Target, a bacterial aspartate kinase: MTDPQKIETGGLIYKGHISMVGLIGIPTQPGIGGRYFSHLAEADIHVELIVNLFDGDKYDHILVCVDRDNFDATLEITQKIHEMVGSQSIIHDRNVALVCISSLDFEESQVIAGHMFKTLGDNDINILGISSSVSSVTCMIEDKDLDKALFELRQAFIL

Starting design, a 64-residue minibinder: SPREVILVKSGDKIIVGVFAELSEEDKEEAKEYIKEIKEAAKKGDFERMVEVEFELLKFLEERS

Predicted starting complex, target first:
């Protein structure tokens, strides 16, 4: 029996027990990203998510999500690269989760994004990050909120 | 490679950017969308933020 407020989707995936680390305001210098990723690889740190962002100015940002067991090692490597290249800052959150709802097309992604953000916000789940594409919308939230987020999103969408 | 628009909040810092390969001309246009998304996010104007986010995403998809 379908709730008339529910939205049709391509499914939900999620991952808890992760950490986020970001290297912010990287000077425009070739090879910095590759150096960072090589240090992570040499330490056997599996990266669950990598995003290299250009923000429209002279700076890039790199964000990674890793298994929480690797947070301290990732942060240490990130601090080394930060000092080496003179980036602006480091951001991090030790205890996060990702929730991703896939869409059937671009117009549906926008509807999903709005409904997803409203559902989480109405349930006092703080959204720490958002990644939107034509095929999916992903939110980063606090890990402690994951079970509640999954329960509420499963009520709000047809998965 | 998927094209994405990304926003992250950390403390009082709001970081907005794109994961896309763009010409210098298209980077300049993307700049204006990113600025507007940041402004909407700072104001808590969620509906405007989503609207501009998806306008940017449409722009990115048209440029591949």
């Amino acid at each position: 029996m379908t709730d008339p407020q529910k939205i049709e989707t391509g499914g939900l995936i999620y991952k808890g027990h992760i950490s986020m680390v970001g290297l912010i305001g990287i000077p425009t210098q070739p090879g910095i990203g590759g150096r960072y990723f090589s240090h992570l690889a040499e330490a056997d740190i599996h990266v669950e998510l990598i995003v290299n962002l250009f923000d429209g100015d002279k700076y890039d940002h790199i964000l990674v999500c890793v298994d929480r067991d690797n947070f301290d090692a990732t942060l240490e490597i990130t601090q080394k690269i930060h000092e080496m290249v003179g980036s602006q800052s480091i951001i991090h959150d030790r205890n996060v989760a990702l929730v991703c709802i896939s869409s059937l097309d671009f117009e549906e992604s926008q509807v999903i994004a709005g409904h997803m953000f409203k559902t989480l916000g109405d349930n006092d789940i703080n959204i720490l990050g958002i990644s939107s594409s034509v095929s999916s919308v992903t939110c980063m939230i606090e890990d402690k909120d994951l079970d509640k987020a999954l329960f509420e999103l499963r009520q709000a969408f047809i998965l | 490679s998927p094209r994405e628009v990304i926003l992250v909040k950390s403390g009082d810092k709001i970081i907005v950017g794109v994961f896309a390969e763009l010409s210098e001309e298209d980077k300049e246009e993307a700049k204006e969308y990113i600025k507007e998304i940041k402004e909407a996010a700072k104001k808590g104007d969620f509906e405007r933020m989503v609207e501009v986010e998806f306008e940017l995403l449409k722009f990115l998809e048209e440029r591949s």

The site combines an exposed strand edge with a neighboring helix. The binder's first strand pairs with target residues L128 to S132, and its second strand forms a backbone hydrogen bond with target F54. Its first helix lies against target F54, D55 and G56, while its second covers the target helix from F106 to F117. No binder here has been made or tested, and all structures and binding effects are computed.

## Variant 1: V5L

When V5L is introduced into the starting design, predicted binding is greatly weakened. This first-strand position keeps its backbone hydrogen bond with target S132, and binder K38 gains a salt bridge with target D55. The contacts do not explain the loss, although leucine lacks the β-branching that suits valine to a strand.

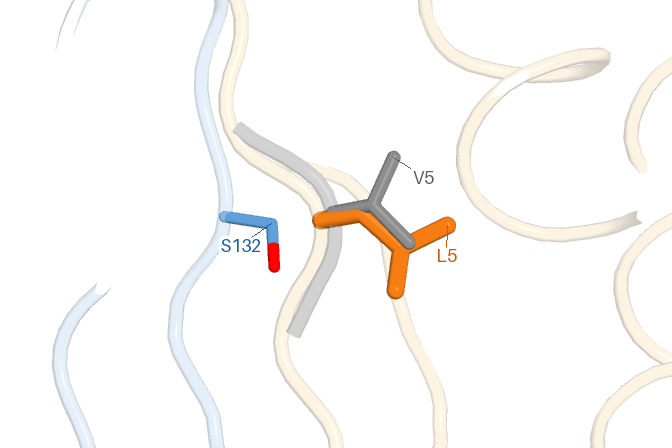
V5L beside target S132, with the old side chain in gray, the new one in orange and the target in blue. Throughout, dashed lines are the polar contacts of just the one model drawn; the description keeps to bonds found in a majority of the models.

## Variant 2: L57R

With L57R applied, binding is presumably much reduced. In the second helix, binder L57 packs against target F106, S132, S133 and V134, whereas the arginine variant cannot be placed reliably on the target. A long, charged side chain probably fits poorly between the nonpolar F106 and V134.

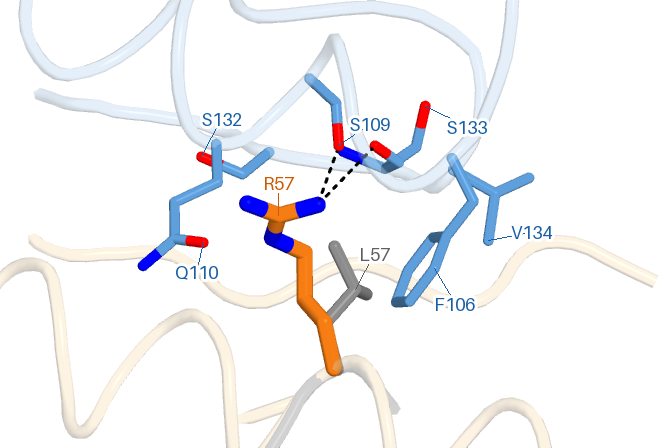
L57R with target F106, S132, S133 and V134.

## Variant 3: K9T

K9T is likely neutral for binding. The first-strand backbone hydrogen bond with target L128 persists, and threonine adds a side-chain bond to the backbone of that residue. The extra polar contact brings no evident benefit, and the change is not kept.

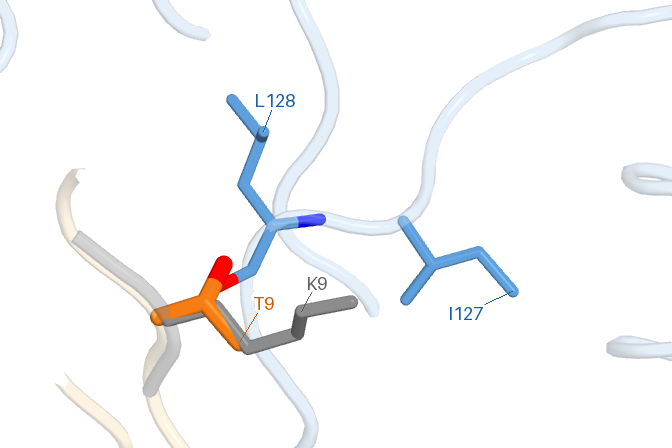
K9T with target I127 and L128.

## Variant 4: E53A

When E53A is introduced, predicted binding is essentially unchanged. Binder E53, in the second helix, touches and hydrogen-bonds to target S132, while alanine makes no lasting contact. That bond appears dispensable, perhaps because water serves both partners about as well. The starting design remains the best so far.

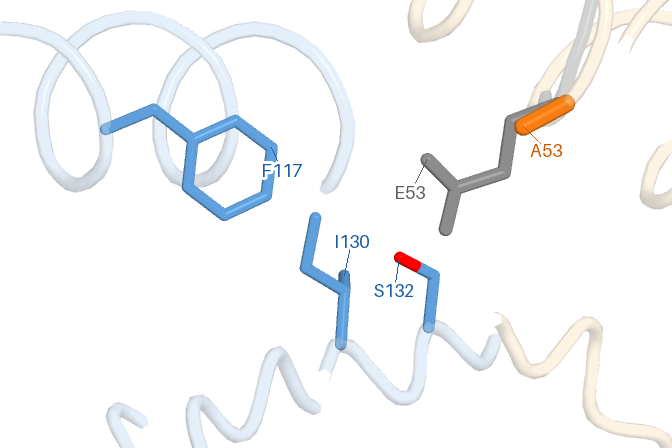
E53A with target F117, I130 and S132.

## Variant 5: K27W

With K27W applied, binding is expected to fall sharply. Binder K27, in the first helix, rests against target F54. Tryptophan extends this contact to target D55 and G56, but binder V18 loses its packing against target F54. The bulky ring may disrupt the existing fit around that phenylalanine.

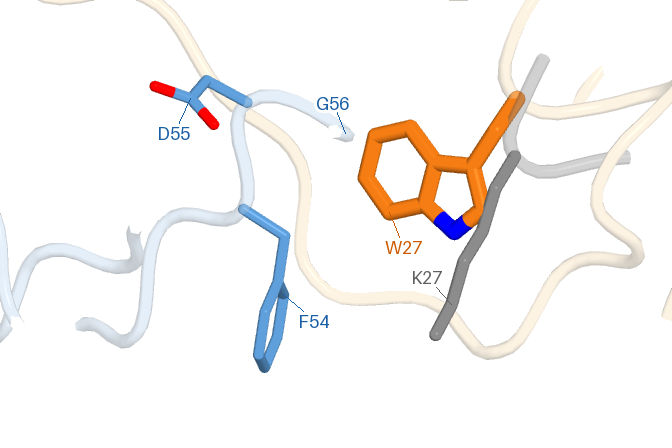
K27W with target F54, D55 and G56.

## Variant 6: V16R

V16R is likely to be highly detrimental to binding. Binder V16, in the second strand, only grazes target D55, yet the variant has no dependable binding pose. With so little direct contact at stake, valine may matter mainly for supporting the binder's own fold.

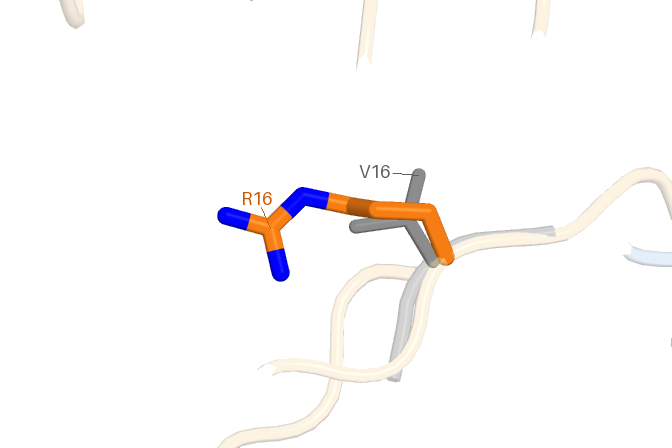
V16R, with no target residue near enough to be drawn.

## Variant 7: V16K and V50L

When V16K and V50L are introduced together, predicted binding is greatly weakened. Binder V16 makes only marginal contact with target D55, and V50, in the second helix, packs against target F117. The new complex is too uncertain for contacts to be assigned. The result resembles V16R, consistent with a poorly tolerated positive side chain at 16, but V50L may also contribute.

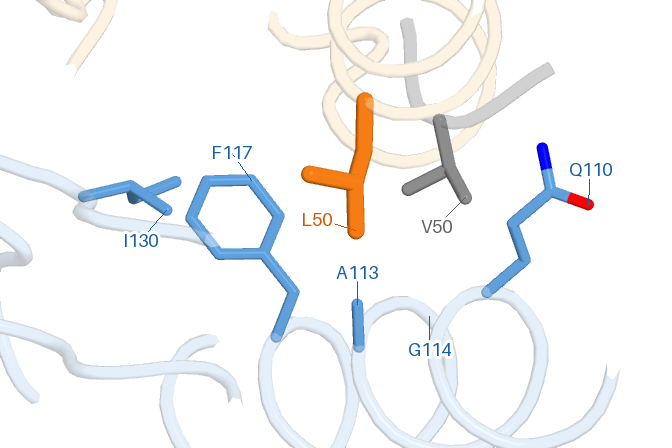
V50L with target Q110, A113, G114, F117 and I130.

## Variant 8: K13H and V50H

With K13H and V50H applied, binding is presumably reduced. In the second strand, histidine loses the hydrogen bond from binder K13 to target S89. Binder H50 still meets target F117, but binder M49 no longer does, and binder K38 gains a salt bridge with target D55. A more polar residue beside F117 could be unfavorable, though the two changes cannot be separated.

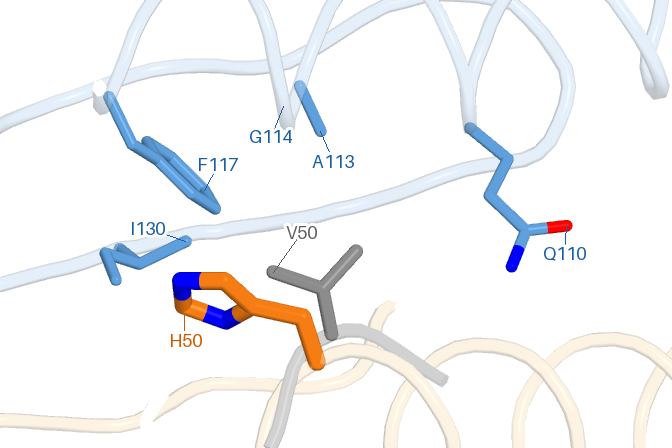
V50H with target Q110, A113, G114, F117 and I130.

## Variant 9: L57F

L57F is likely to impair binding severely. The leucine's fit against target F106, S132, S133 and V134 gives way to an uncertain pose. Since phenylalanine and arginine both fare badly, this position appears to be limited by size and shape, and hydrophobicity alone is insufficient.

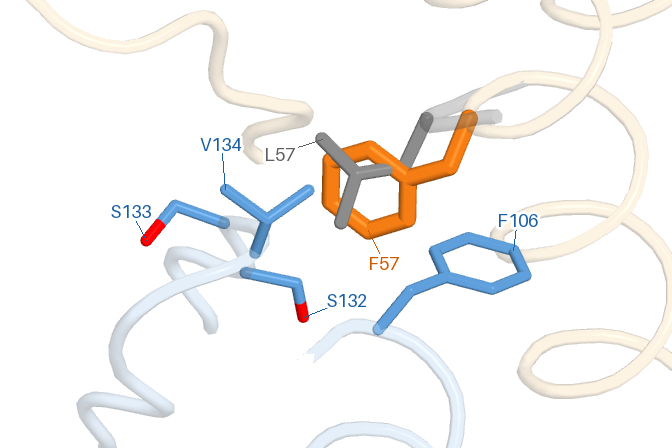
L57F with target F106, S132, S133 and V134.

## Variant 10: G17L and F54Y

When G17L and F54Y are introduced, predicted binding is much weaker. Binder G17, in the second strand, lies just within reach of target L53, F54 and D55, whereas leucine packs against target V51, L53, H61 and L63. In the second helix, binder Y54 retains the phenylalanine's contacts with target F106, S109, Q110, A113 and S132, adding hydrogen bonds to S109.

However, binder I6 loses target L53, and binder K13 loses its bond to target S89. The added bulk may displace the strands, but neither change is tested alone.

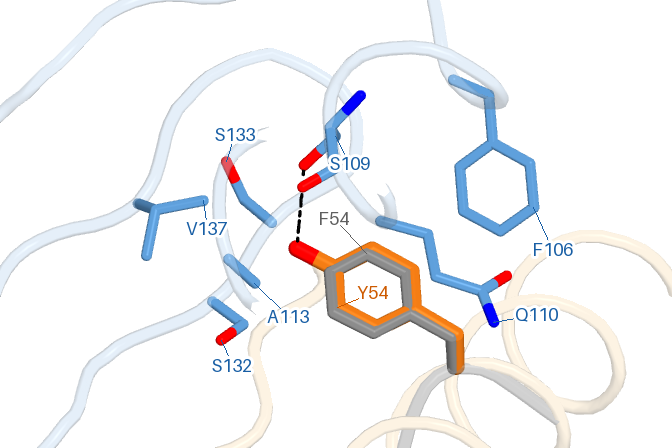
F54Y with target F106, S109, Q110, A113 and S132.

## Variant 11: V5Q

With V5Q applied, binding is expected to be greatly reduced. The backbone bond with target S132 again survives, and binder K31 gains contact with target F54, so the contacts offer no explanation. Glutamine and leucine differ in polarity but both lack β-branching, suggesting that valine's shape supports this strand.

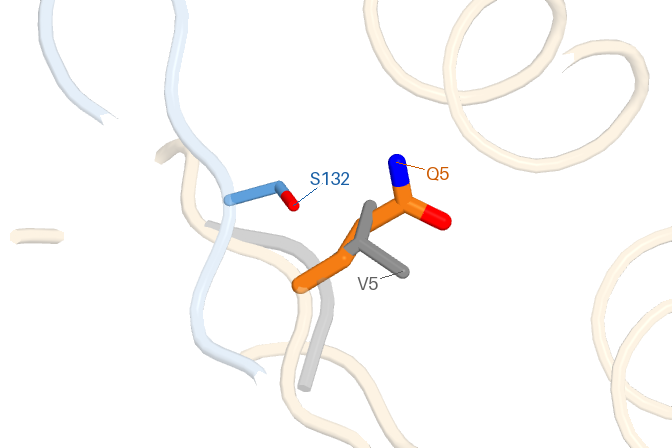
V5Q beside target S132.

## Variant 12: K9F

K9F is likely beneficial for binding. Phenylalanine keeps the backbone bond with target L128 and also packs against that leucine. Binder L7 gains contact with target I130, while binder V8 loses target L63 and binder M49 loses target F117. Given the neutral result for threonine, the gain plausibly comes from covering nonpolar surface rather than from removing lysine's charge. K9F is carried forward as the best design so far.

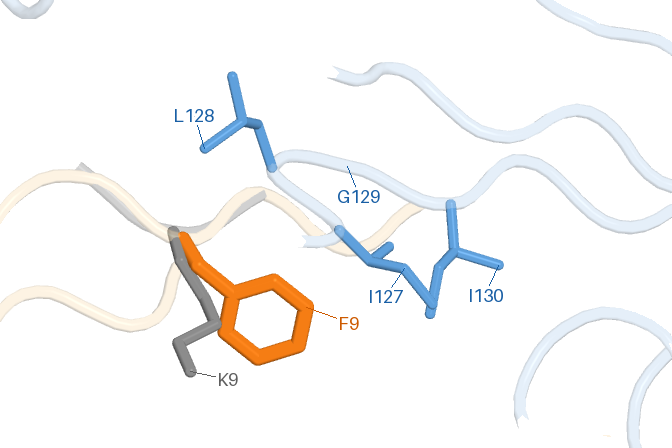
K9F with target I127, L128, G129 and I130.

## Variant 13: V8I

When V8I is introduced into the K9F design, predicted binding is about the same. First-strand V8 now only brushes target M20, L63, I91, L128 and G129, while the longer isoleucine packs against L63. Binder P2 gains target S133, but binder L7 loses its packing on target I130 and binder L57 loses target S132. These shifts may offset each other, and valine is retained.

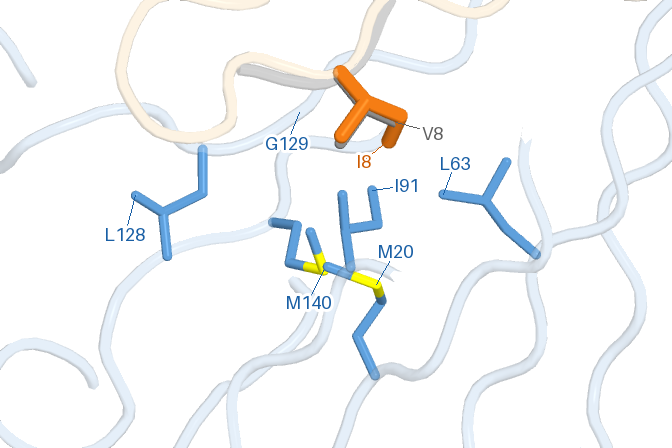
V8I with target M20, L63, I91, L128 and G129.

## Variant 14: L7Q and F54S

With L7Q and F54S applied, binding is presumably far weaker. Binder L7 pairs with and packs against target I130, and binder F54 spans target F106, S109, Q110, A113 and S132. No reliable pose remains with both replaced by polar residues. Loss of hydrophobic packing is a probable cause, although the share of each change is unknown.

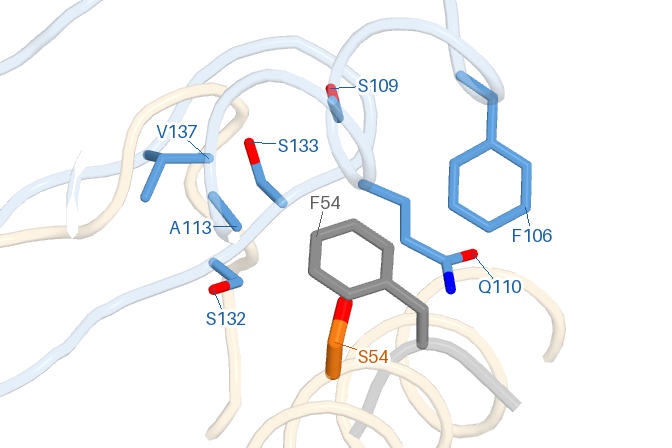
F54S laid onto the earlier design's pose, with target F106, S109, Q110, A113 and S132.

## Variant 15: K27V

K27V is likely detrimental to binding. Valine still touches target F54, and binder L22 joins it, but binder V18 loses its backbone bond to that residue. Binder V8 and M49 regain target L63 and F117, respectively, while binder L7 and L57 lose packing on target I130 and S132. As with tryptophan, replacing lysine disturbs V18, suggesting that its slender, flexible chain suits this spot.

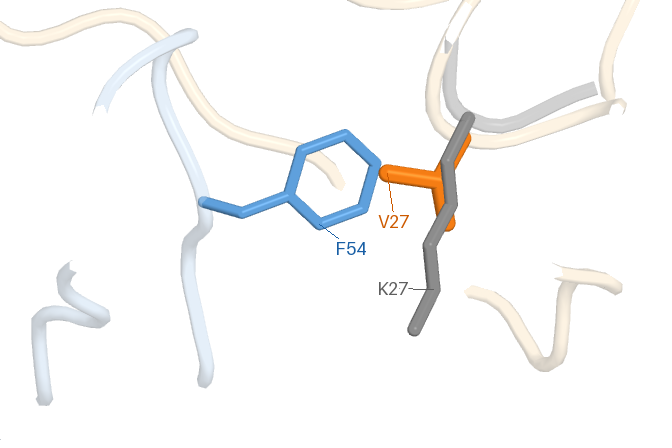
K27V beside target F54.

## Variant 16: S10H and F19D

When S10H and F19D are introduced, predicted binding improves. In the first strand, histidine keeps serine's contact with target I91 and adds a hydrogen bond to the backbone of target H92. In the second, aspartate keeps phenylalanine's contact with target V51 and also meets the polar target N52. Binder V8 and M49 recover target L63 and F117, respectively. Either change could be responsible, and both join K9F in the best design so far.

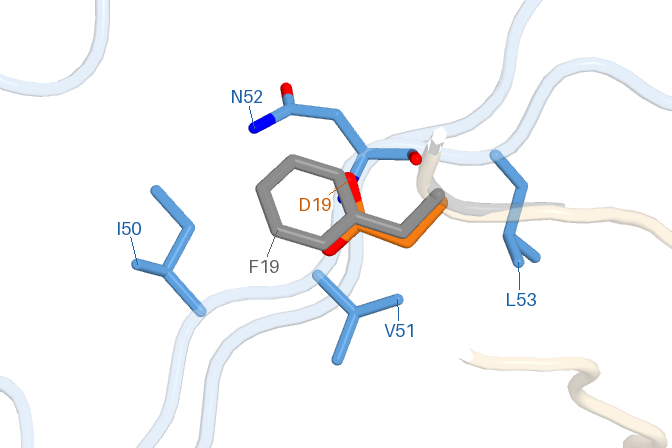
F19D with target I50, V51, N52 and L53.

## Variant 17: K13R

With K13R applied, binding is presumably maintained. Binder K13 now scarcely reaches target S89, and the longer arginine restores the hydrogen bond. Binder F46 takes over from V50 against target F117, while binder L7 and F9 lose their packing on target I130. The restored bond yields no apparent net gain, and the change is not kept.

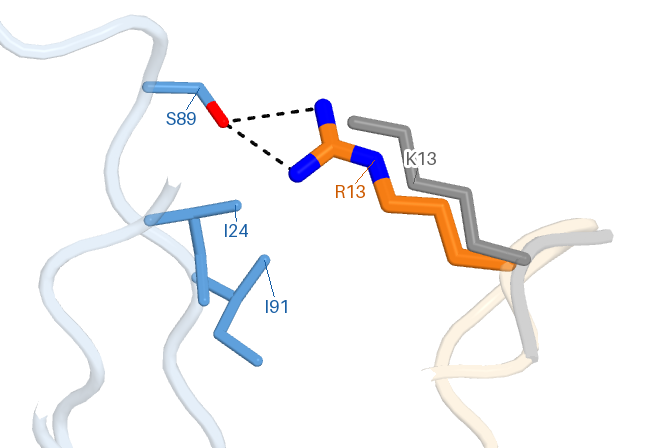
K13R with target I24, S89 and I91.

## Variant 18: I15A

I15A is likely unfavorable for binding. In the second strand, binder I15 packs against target H61, whereas alanine only skims H61 and D55. Binder L7 loses packing on target I130, and binder D19 loses target N52. Binder V50 shifts from target F117 to G114, F46 meets F117, and K38 forms a salt bridge with target D55. These new contacts apparently do not compensate for the space left by isoleucine.

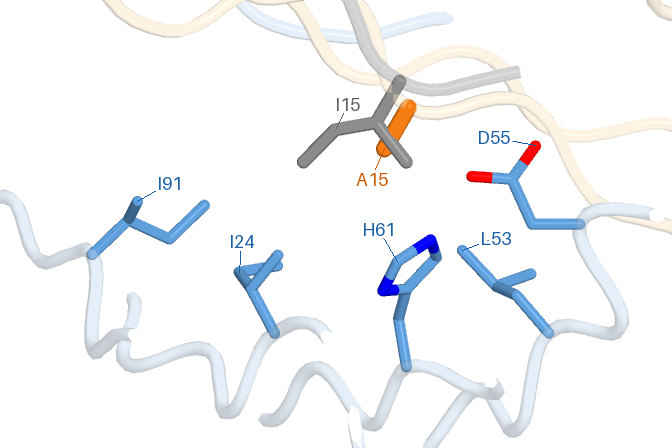
I15A with target I24, L53, D55, H61 and I91.

## Variant 19: D19A

When D19A is introduced, predicted binding is essentially unchanged. Packing against target V51 and N52 fades to slight contact with V51, N52 and L53, and binder V8 loses target L63. Aspartate itself therefore seems unnecessary, so the earlier gain may stem from H10, from removing the bulky F19, or from both. The change is not kept.

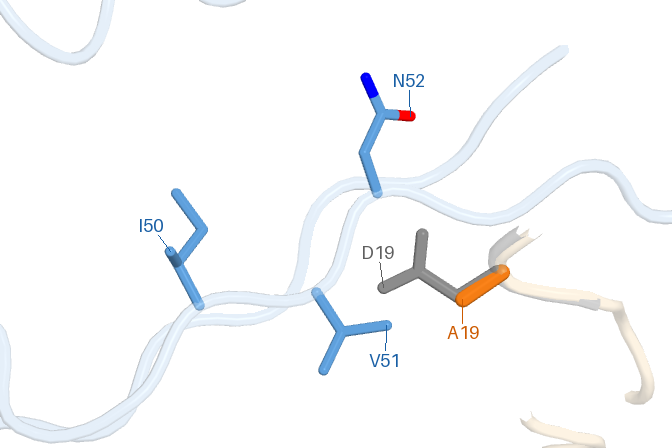
D19A with target I50, V51 and N52.

## Final design and site preferences

The best design overall carries K9F, S10H and F19D. It is predicted to bind better than the starting design, with a confidently modelled interface.

Final sequence: SPREVILVFHGDKIIVGVDAELSEEDKEEAKEYIKEIKEAAKKGDFERMVEVEFELLKFLEERS

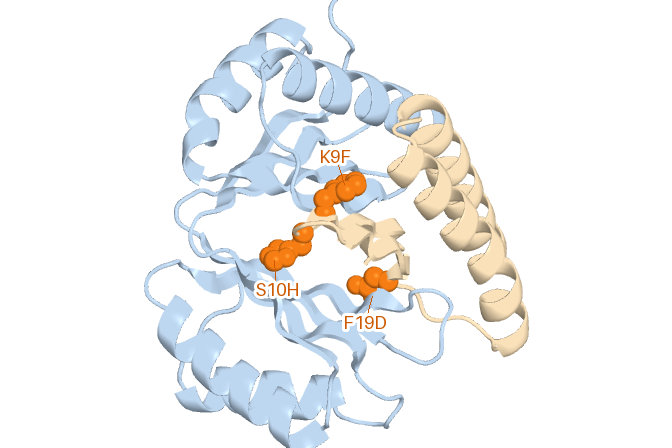
The final complex, with the target in pale blue, the binder in pale orange and side chains that differ from the start as orange spheres.

The predictions favor a first strand in which binder positions 5, 7 and 9 pair with target S132, I130 and L128. Valine is preferred at 5, and an aromatic ring at 9 covers L128 and I130. Binder I6, L7 and valine or isoleucine at 8 supply further nonpolar packing. Histidine at 10, reaching the backbone of target H92, is favored in combination with aspartate or alanine at 19.

In the rest of the binder, the predictions favor isoleucine at 15 against target H61, valine at 16, and lysine at 27 beside the pairing of V18 with target F54. Leucine at 57 suits the space near target F106 and V134. Binder F54 and V50 cover the target helix and are reasonable to retain, as is G17, although all were altered only alongside other changes.

The models argue against longer side chains at 5, positive ones at 16, tryptophan or valine at 27, larger ones at 57, and truncation at 15. Side-chain hydrogen bonds from binder positions 9, 13 and 53 appear to add little, so this target is expected to reward well-fitted nonpolar packing around an intact strand pairing.